User: Here are a target, an antibiotic biosynthesis monooxygenase from Alphaproteobacteria, and a nanobody designed against it.

Target: MRAIVAYLTAKTGMEDKFKEAMTAQAKRCLANEPGCLQFDVVQDPKDPTRFVMLEVYTDDAAIKAHTDSQHFKDFRAVSAELLADRKVEVFHMVSDGKTKRS

Starting nanobody: QVQLVESGGGLVQAGGSLRLSCAASGSKYPFDGMGWYRQAPGKQREVVATSSSGGMTYYADSVKGRFTISRDNDKNTVDLQMNNLKPEDTADYYCRAIRLLPGPGGDGYWGQGTQVTVSS

Co-folded model of the target and the binder:
């Protein structure tokens, strides 16, 4: 399994629009990508422009399917103008904690 | 070499309509995103509407319901239908095209702009 941590900074004044768009995209990823196991959208409580995406994929092929998907390319293209910064880091999964969410 | 050529700007009375067109050349493939931005005197350039190659759209709240973006991927064109124009819509309108890169960014291209003036 691979983990992705994406650090996304919305432009000032675009925080709510970006949150709405990113939440919709997270649902599209989970619904349309069998290899996308987790896609959580989190926001810094002290800086509303700062968002982090917490993503887990089955393998490198699943990450490639994610980045090659039309829905992801579409989202990147329309959301680019809402963002001030974007940084993506890929990690090897060392321990699978399993979610206990209902 | 990528070139973006806008057309369709002009003077119109409030309540009227204009259609802006932008043709992109110098690329074999559709851009990942195409859209329209505007800049009024003394203000920052702002997004008006964008369209992805797969048909996903974004509209600024100030233009929702009045403006419609459309694109033709085969011709590499993007149009903006502007209805029920208001004096607040007066600005220079710029075409933008985006090619996404594997990294955190993408290449962005701008047209030279076309002036839209809405008289009261």
């Amino acid at each position: 399994m691979r983990a992705i941590v994406a650090y996304l900074t919305a432009k000032t004044g675009m925080e709510d629009k970006f949150k709405e768009a990113m939440t919709a995209q997270a649902k599209r990823c989970l619904a349309n990508e069998p290899g996308c196991l987790q896609f959580d959208v989190v926001q810094d409580p002290k800086d509303p422009t700062r968002f982090v995406m917490l993503e887990v994929y089955t393998d490198d092929a699943a990450i490639k399917a994610h980045t090659d998907s039309q829905h992801f390319k579409d989202f990147r293209a329309v959301s680019a103008e809402l963002l001030a910064d974007r940084k993506v880091e890929v990690f090897h999964m060392v321990s699978d904690g399993k979610t206990k969410r209902s | 070499q990528v070139q973006l050529v806008e057309s369709g700007g002009g003077l119109v009375q409030a309540g009227g309509s204009l259609r802006l067109s932008c043709a992109a050349s110098g690329s074999k493939y559709p851009f990942d995103g195409m859209g329209w931005y505007r800049q009024a005197p003394g203000k920052q350039r702002e997004v008006v509407a964008t369209s992805s190659s797969g048909g996903m759209t974004y509209y600024a709240d100030s233009v929702k319901g009045r403006f419609t973006i459309s694109r033709d991927n085969d011709k590499n064109t993007v149009d903006l239908q502007m209805n029920n124009l208001k004096p607040e819509d007066t600005a220079d309108y710029y075409c933008r095209a985006i090619r996404l890169l594997p990294g955190p960014g993408g290449d962005g291209y701008w047209g030279q702009g076309t002036q839209v003036t809405v008289s009261s």

Where do they meet?

Reply: Mainly on the target's helical surface from Asp74 to Leu82. In CDR2, nanobody Ser52 and the Gly54 backbone hydrogen-bond to target Asp74, Met56 lies against Asp74, Phe75 and Val78, and Tyr58 against Lys17 and Leu82. Framework Tyr37 and CDR3 Arg96 engage target Glu81, framework Asp61 pairs with target Lys17, and CDR3 Leu100 and Leu101 meet target Arg76.

Numbering is sequential along each chain, with no antibody scheme. All structures and outcomes here are computed, not measured. Each design is compared with the parent sequence, the best one so far.

User: What does p.Ser52Lys/p.Gly54Tyr do in CDR2?

Reply: It is predicted to be strongly deleterious. Both original residues hydrogen-bond to target Asp74, and the variant has no reliable placement. Larger side chains may crowd that spot, though neither substitution can be blamed individually.

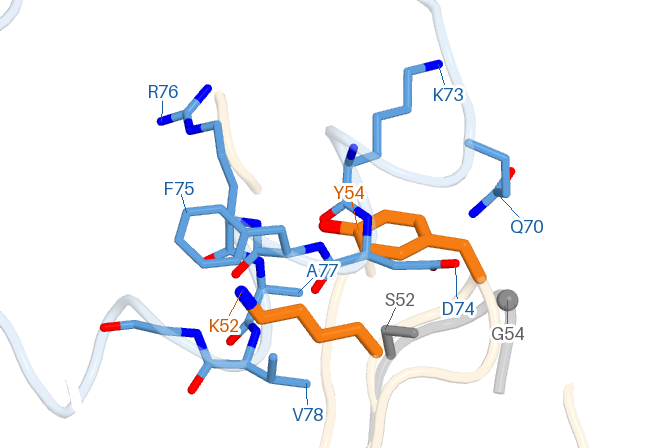
p.Ser52Lys/p.Gly54Tyr overlaid on the parent pose near target Asp74 and Val78, with old side chains gray, new ones orange and target residues blue. Only one of the repeated predictions is pictured each time, with dashes for its possible hydrogen bonds; a bond that most other predictions lack is treated as absent in the text.

User: And p.Gly103Tyr in CDR3?

Reply: Predicted binding is essentially unchanged. Glycine grazes target Arg76 and Arg86, while tyrosine rests against both and Val88. The added contact brings no clear gain, so the parent sequence stays.

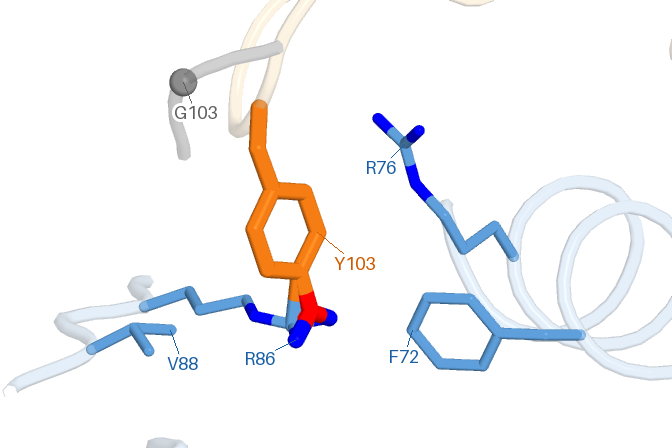
p.Gly103Tyr with target Phe72, Arg76, Arg86 and Val88.

User: What about p.Ser53Leu/p.Leu101Thr, in CDR2 and CDR3?

Reply: The pair is predicted to be beneficial and enters the parent sequence. Leu53, like serine, only brushes target Gln70 and Asp74. Thr101 loses leucine's backbone hydrogen bond to target Arg76, while nanobody Leu100 gains contact with target Lys73. A small loop adjustment may help, but the credit cannot be divided.

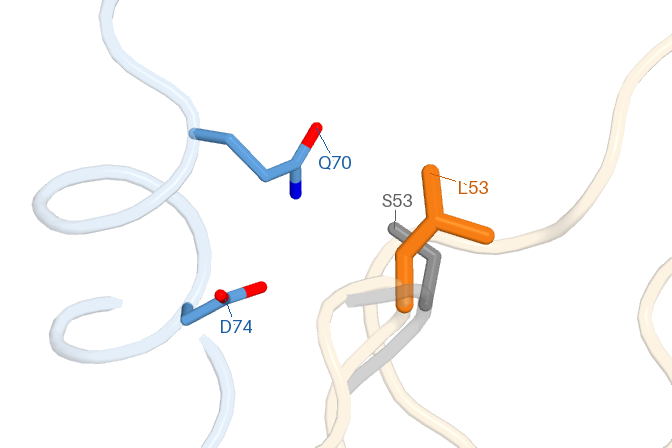
p.Ser53Leu with target Gln70 and Asp74.

User: How does p.Pro104Tyr fare in CDR3?

Reply: It is predicted to be neutral and is not kept. Proline hardly reaches target Arg86. Tyrosine lies against target Thr67, Phe72 and Val88, with backbone hydrogen bonds to Arg76 and Arg86, and nanobody Gly105 also bonds to Arg76. Losing proline's rigidity might offset these additions.

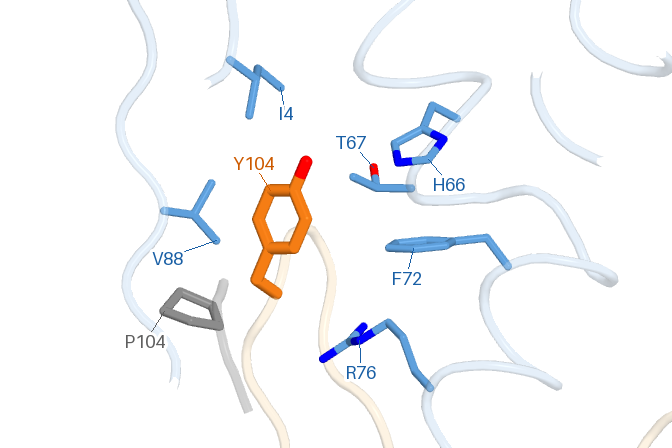
p.Pro104Tyr near target Thr67, Phe72 and Val88, with the old binder overlaid on the new pose.

User: What happens with p.Gly55Tyr in CDR2?

Reply: Predicted binding is sharply reduced. Glycine only skims target Asp74, yet the tyrosine variant finds no dependable pose. The loop may need a backbone shape that glycine adopts most easily.

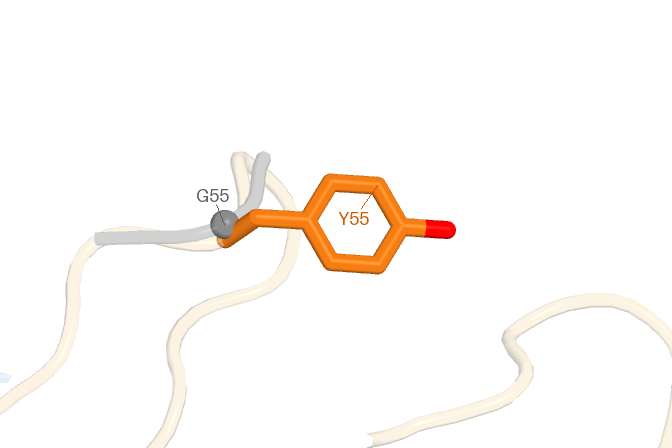
p.Gly55Tyr overlaid on the parent pose, with no target residue close enough to draw.

User: And p.Thr57Ser, further along that loop?

Reply: It is about level by the score, so threonine stays. Either residue makes only glancing contact with target Val78, suggesting that threonine's methyl group contributes little.

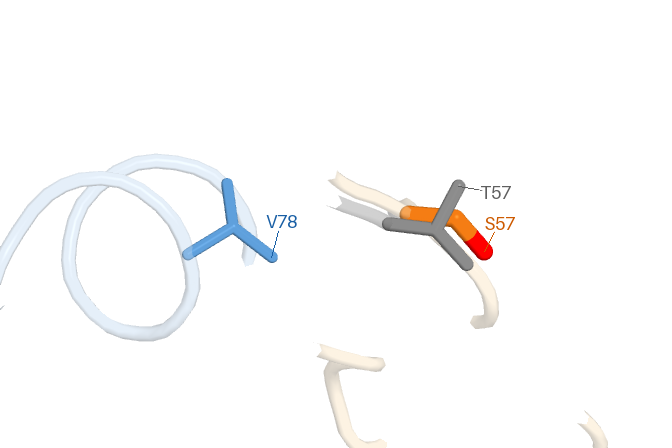
p.Thr57Ser with target Val78.

User: What does p.Ser52Asn do?

Reply: It is predicted to destabilize the complex severely. Serine fits against target Asp74 and hydrogen-bonds to it, whereas asparagine leaves the placement uncertain. Asparagine can also donate hydrogen bonds, so size and geometry probably matter here.

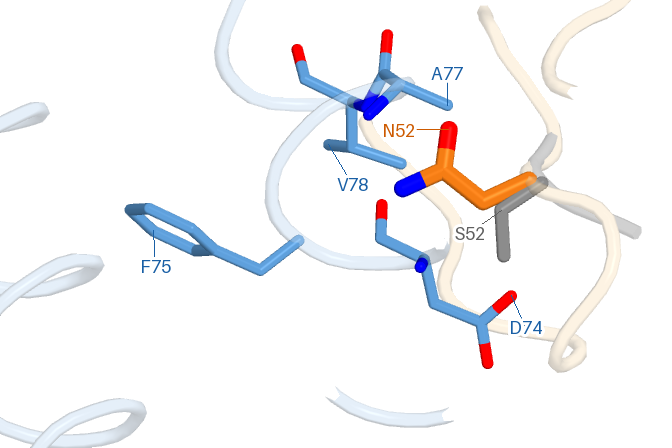
p.Ser52Asn overlaid on the parent pose near target Asp74, Ala77 and Val78.

User: How about p.Tyr58Gln/p.Pro104Gln?

Reply: This design is inferior by the score, and the nanobody sits differently. Tyr58 lies against target Leu82, but Gln58 hydrogen-bonds to the target's Arg76 backbone. Position 104 trades a faint contact with target Arg86 for one with Arg28. Losing the aromatic ring may matter, although the two effects are not separated.

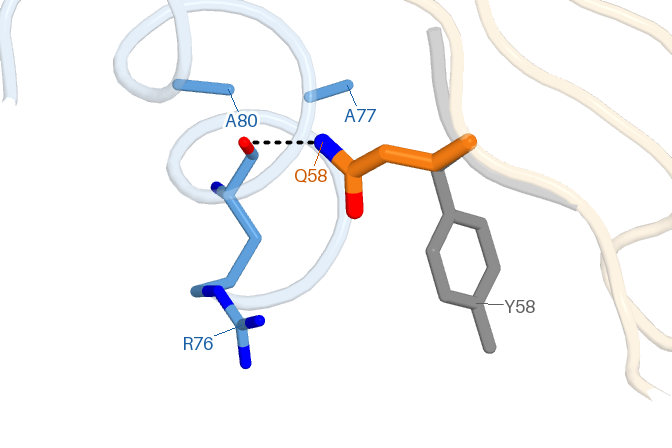
p.Tyr58Gln near target Arg76, Ala77 and Ala80, with the old binder overlaid on the new pose.

User: What comes of p.Leu53Asn?

Reply: Predicted binding is about the same, and leucine stays. Asparagine turns a marginal contact into a hydrogen bond with target Gln70, while nanobody Leu100 loses contact with target Lys73. These may cancel, and position 53 seems to accept polar or nonpolar residues.

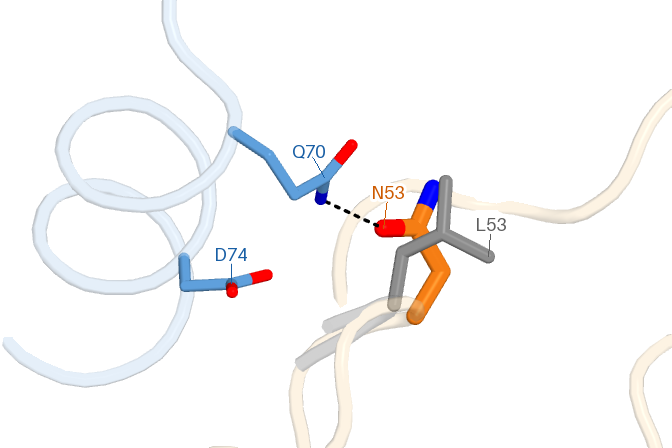
p.Leu53Asn with target Gln70 and Asp74.

User: And p.Met56Arg in CDR2?

Reply: It is predicted to weaken binding greatly. Methionine covers target Asp74, Phe75 and Val78, while arginine ends up against Ala80 in a different pose. That largely nonpolar patch probably suits a flexible, uncharged chain, despite the nearby aspartate.

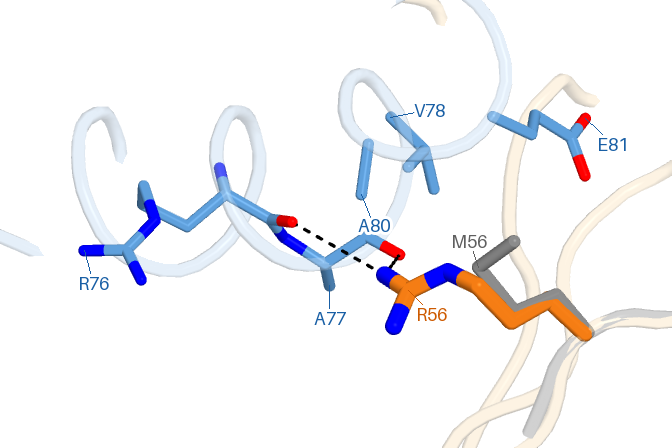
p.Met56Arg near target Val78, Ala80 and Glu81, with the old binder overlaid on the new pose.

User: What does p.Leu100Trp do in CDR3?

Reply: Predicted binding is much reduced. Leucine rests against target Lys73 and Arg76, whose long side chains offer nonpolar surface. With tryptophan no convincing pose emerges, perhaps because its rigid rings fit poorly there.

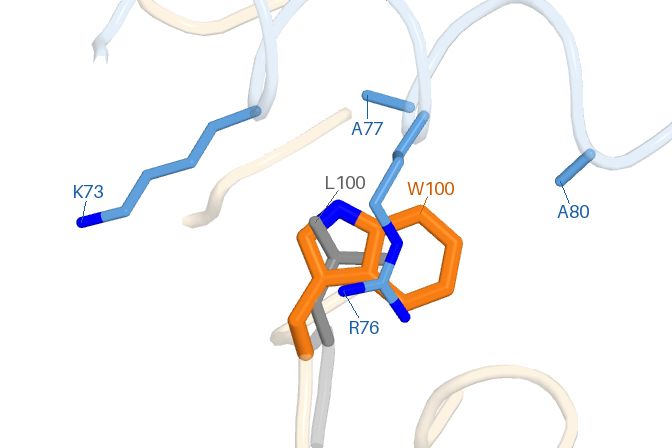
p.Leu100Trp with target Lys73, Arg76, Ala77 and Ala80.

User: And p.Met56Val/p.Leu100Val?

Reply: This design is far inferior by the score and cannot be placed reliably. Shorter, branched valines may fail to reach target Phe75 and Val78 from position 56, or Lys73 and Arg76 from position 100. Either substitution, or both, could be responsible.

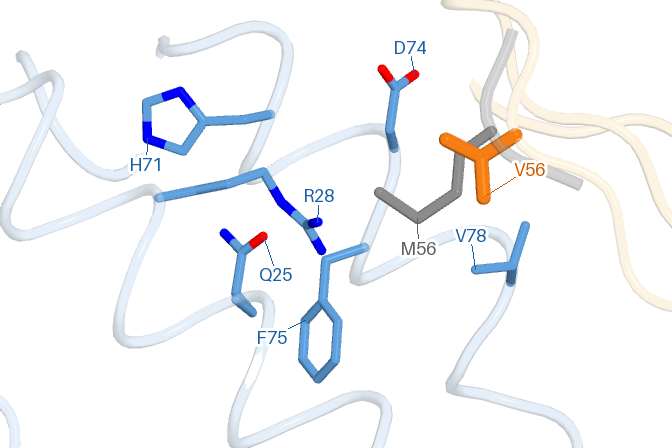
p.Met56Val with target Asp74, Phe75 and Val78 among the residues drawn.

User: What about p.Gly55Glu?

Reply: It is predicted to be deleterious. Glycine's slight contact with target Asp74 gives way to no lasting contact, although nanobody Arg96 gains packing against target Glu81. Charge repulsion is possible, but a backbone preference for glycine would explain the tyrosine result too.

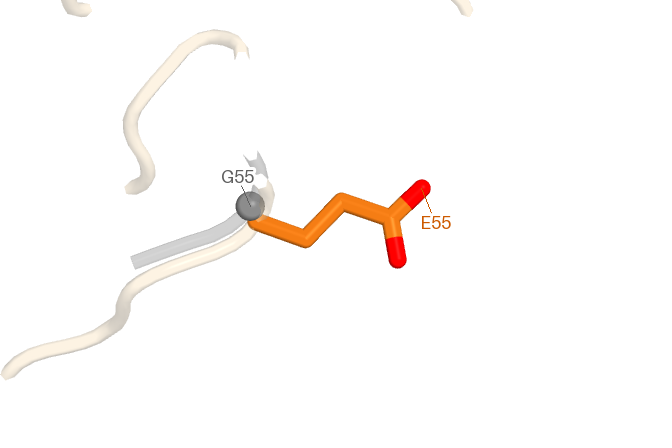
p.Gly55Glu, with no target residue close enough to draw.

User: How does p.Gly103Tyr fare with Leu53 and Thr101 present?

Reply: Here it is predicted to stabilize the complex, and it joins the parent sequence. Glycine grazes target Arg76 and Arg86, and tyrosine only Arg76. However, nanobody Pro102 gains a backbone hydrogen bond to target Arg86, and Pro104 settles against target Asp85 and Arg86. The benefit may come from reshaping the loop. Since the same substitution is neutral in the starting sequence, context seems to matter.

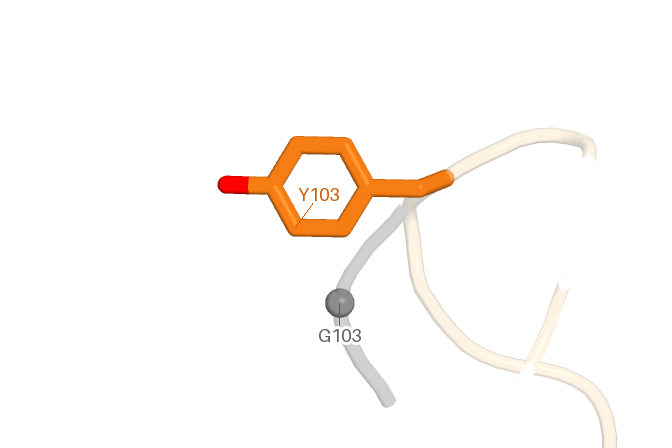
p.Gly103Tyr with the old binder overlaid on the new pose and no target residue close enough to draw.

User: What happens with p.Ser52Arg?

Reply: A large predicted destabilization follows. Serine's hydrogen bond and close fit to target Asp74 give way to an unresolved pose. Arginine could in principle pair with aspartate, but like lysine and asparagine it is probably too large here.

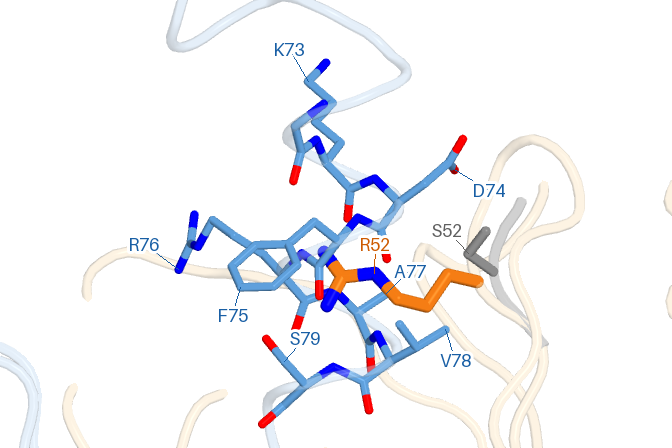
p.Ser52Arg overlaid on the parent pose beside target residues Phe72 through Ser79.

User: And p.Gly106Tyr in CDR3?

Reply: It is predicted to strengthen binding and is carried forward. Glycine has no persistent contact, whereas tyrosine lies against target Ala80 and Arg86. Nanobody Tyr103 now also meets target Thr67, Phe72 and Arg76, although the Pro102 bond to target Arg86 and the Pro104 contact with target Asp85 disappear. Aromatic rings suit both nonpolar surfaces and arginine's flat charged group, so the two tyrosines plausibly anchor the loop.

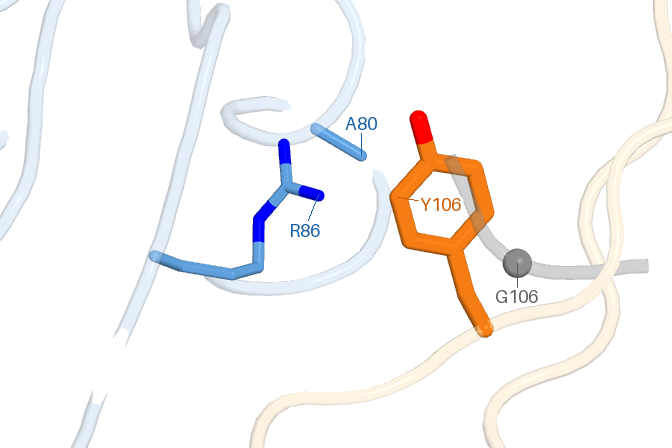
p.Gly106Tyr with target Ala80 and Arg86.

User: What does p.Ser52Asn/p.Met56Asn do?

Reply: It is predicted to be highly deleterious. The original residues together cover target Asp74, Phe75 and Val78, and the variant has no trustworthy pose. Asn52 alone has that effect in an earlier parent sequence, so this says little about Asn56.

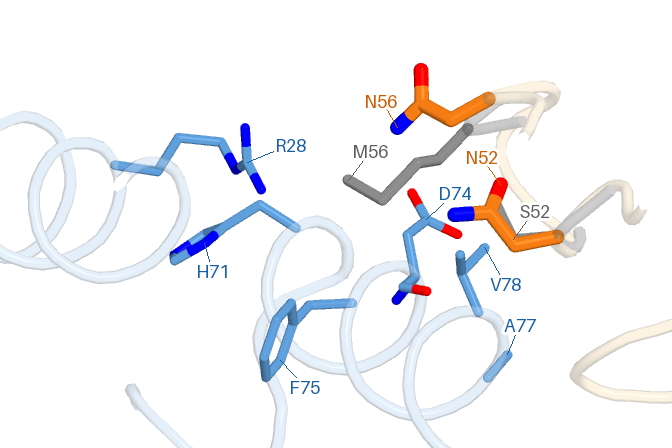
p.Ser52Asn/p.Met56Asn overlaid on the parent pose near target Asp74, Phe75 and Val78.

User: How about p.Tyr58Arg?

Reply: Predicted binding is greatly reduced. Tyrosine lies against target Lys17 and Leu82, and with arginine the model settles on no clear pose. Losing the ring probably costs packing, and a positive charge beside Lys17 may add repulsion.

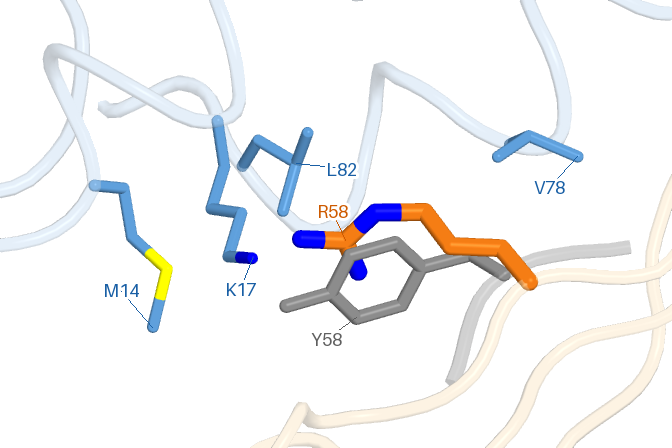
p.Tyr58Arg overlaid on the parent pose near target Met14, Lys17, Val78 and Leu82.

User: Which design is best overall?

Reply: The one carrying p.Ser53Leu/p.Leu101Thr/p.Gly103Tyr/p.Gly106Tyr. It is far superior to the start by the score, with a confidently predicted interface.

Its sequence: QVQLVESGGGLVQAGGSLRLSCAASGSKYPFDGMGWYRQAPGKQREVVATSSLGGMTYYADSVKGRFTISRDNDKNTVDLQMNNLKPEDTADYYCRAIRLTPYPGYDGYWGQGTQVTVSS

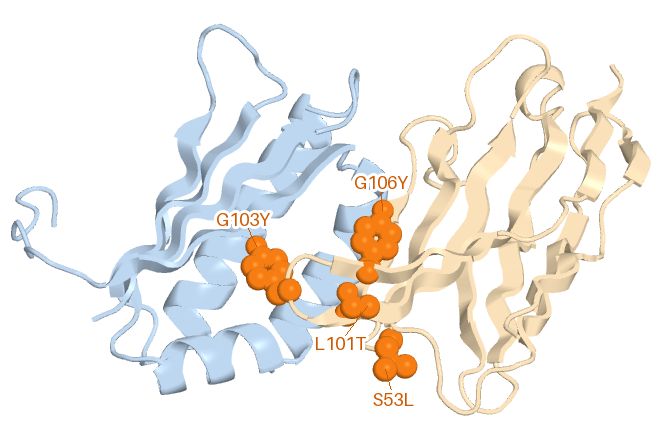
The whole final complex, with the target pale blue, the nanobody pale orange and side chains that differ from the start as orange spheres.

User: What does this target want from a binder?

Reply: The predictions favor a compact CDR2 against the target helix: small Ser52 and the Gly54 backbone bonding to target Asp74, glycine at 55, flexible nonpolar Met56 over target Phe75 and Val78, and aromatic Tyr58 against target Lys17 and Leu82. Positions 53 and 57 look more tolerant.

Nanobody Tyr37 and Arg96 provide a hydrogen bond and a salt bridge to target Glu81, and Asp61 pairs with target Lys17, though no substitution probes these three.

In CDR3, the predictions favor medium-sized, nonpolar Leu100 against target Lys73 and Arg76, with the Thr101 and Gly105 backbones bonding to Arg76. This loop has room for aromatic rings: Tyr103 against target Thr67, Phe72, Arg76 and Val88, and Tyr106 against target Ala80 and Arg86, with Pro104 between them on Arg86 and Val88.

They disfavor larger residues at 52, replacing Gly55, arginine at 56 or 58, and tryptophan at 100. Extra contacts alone do not ensure better predicted binding, so each substitution needs judging in the sequence that will carry it.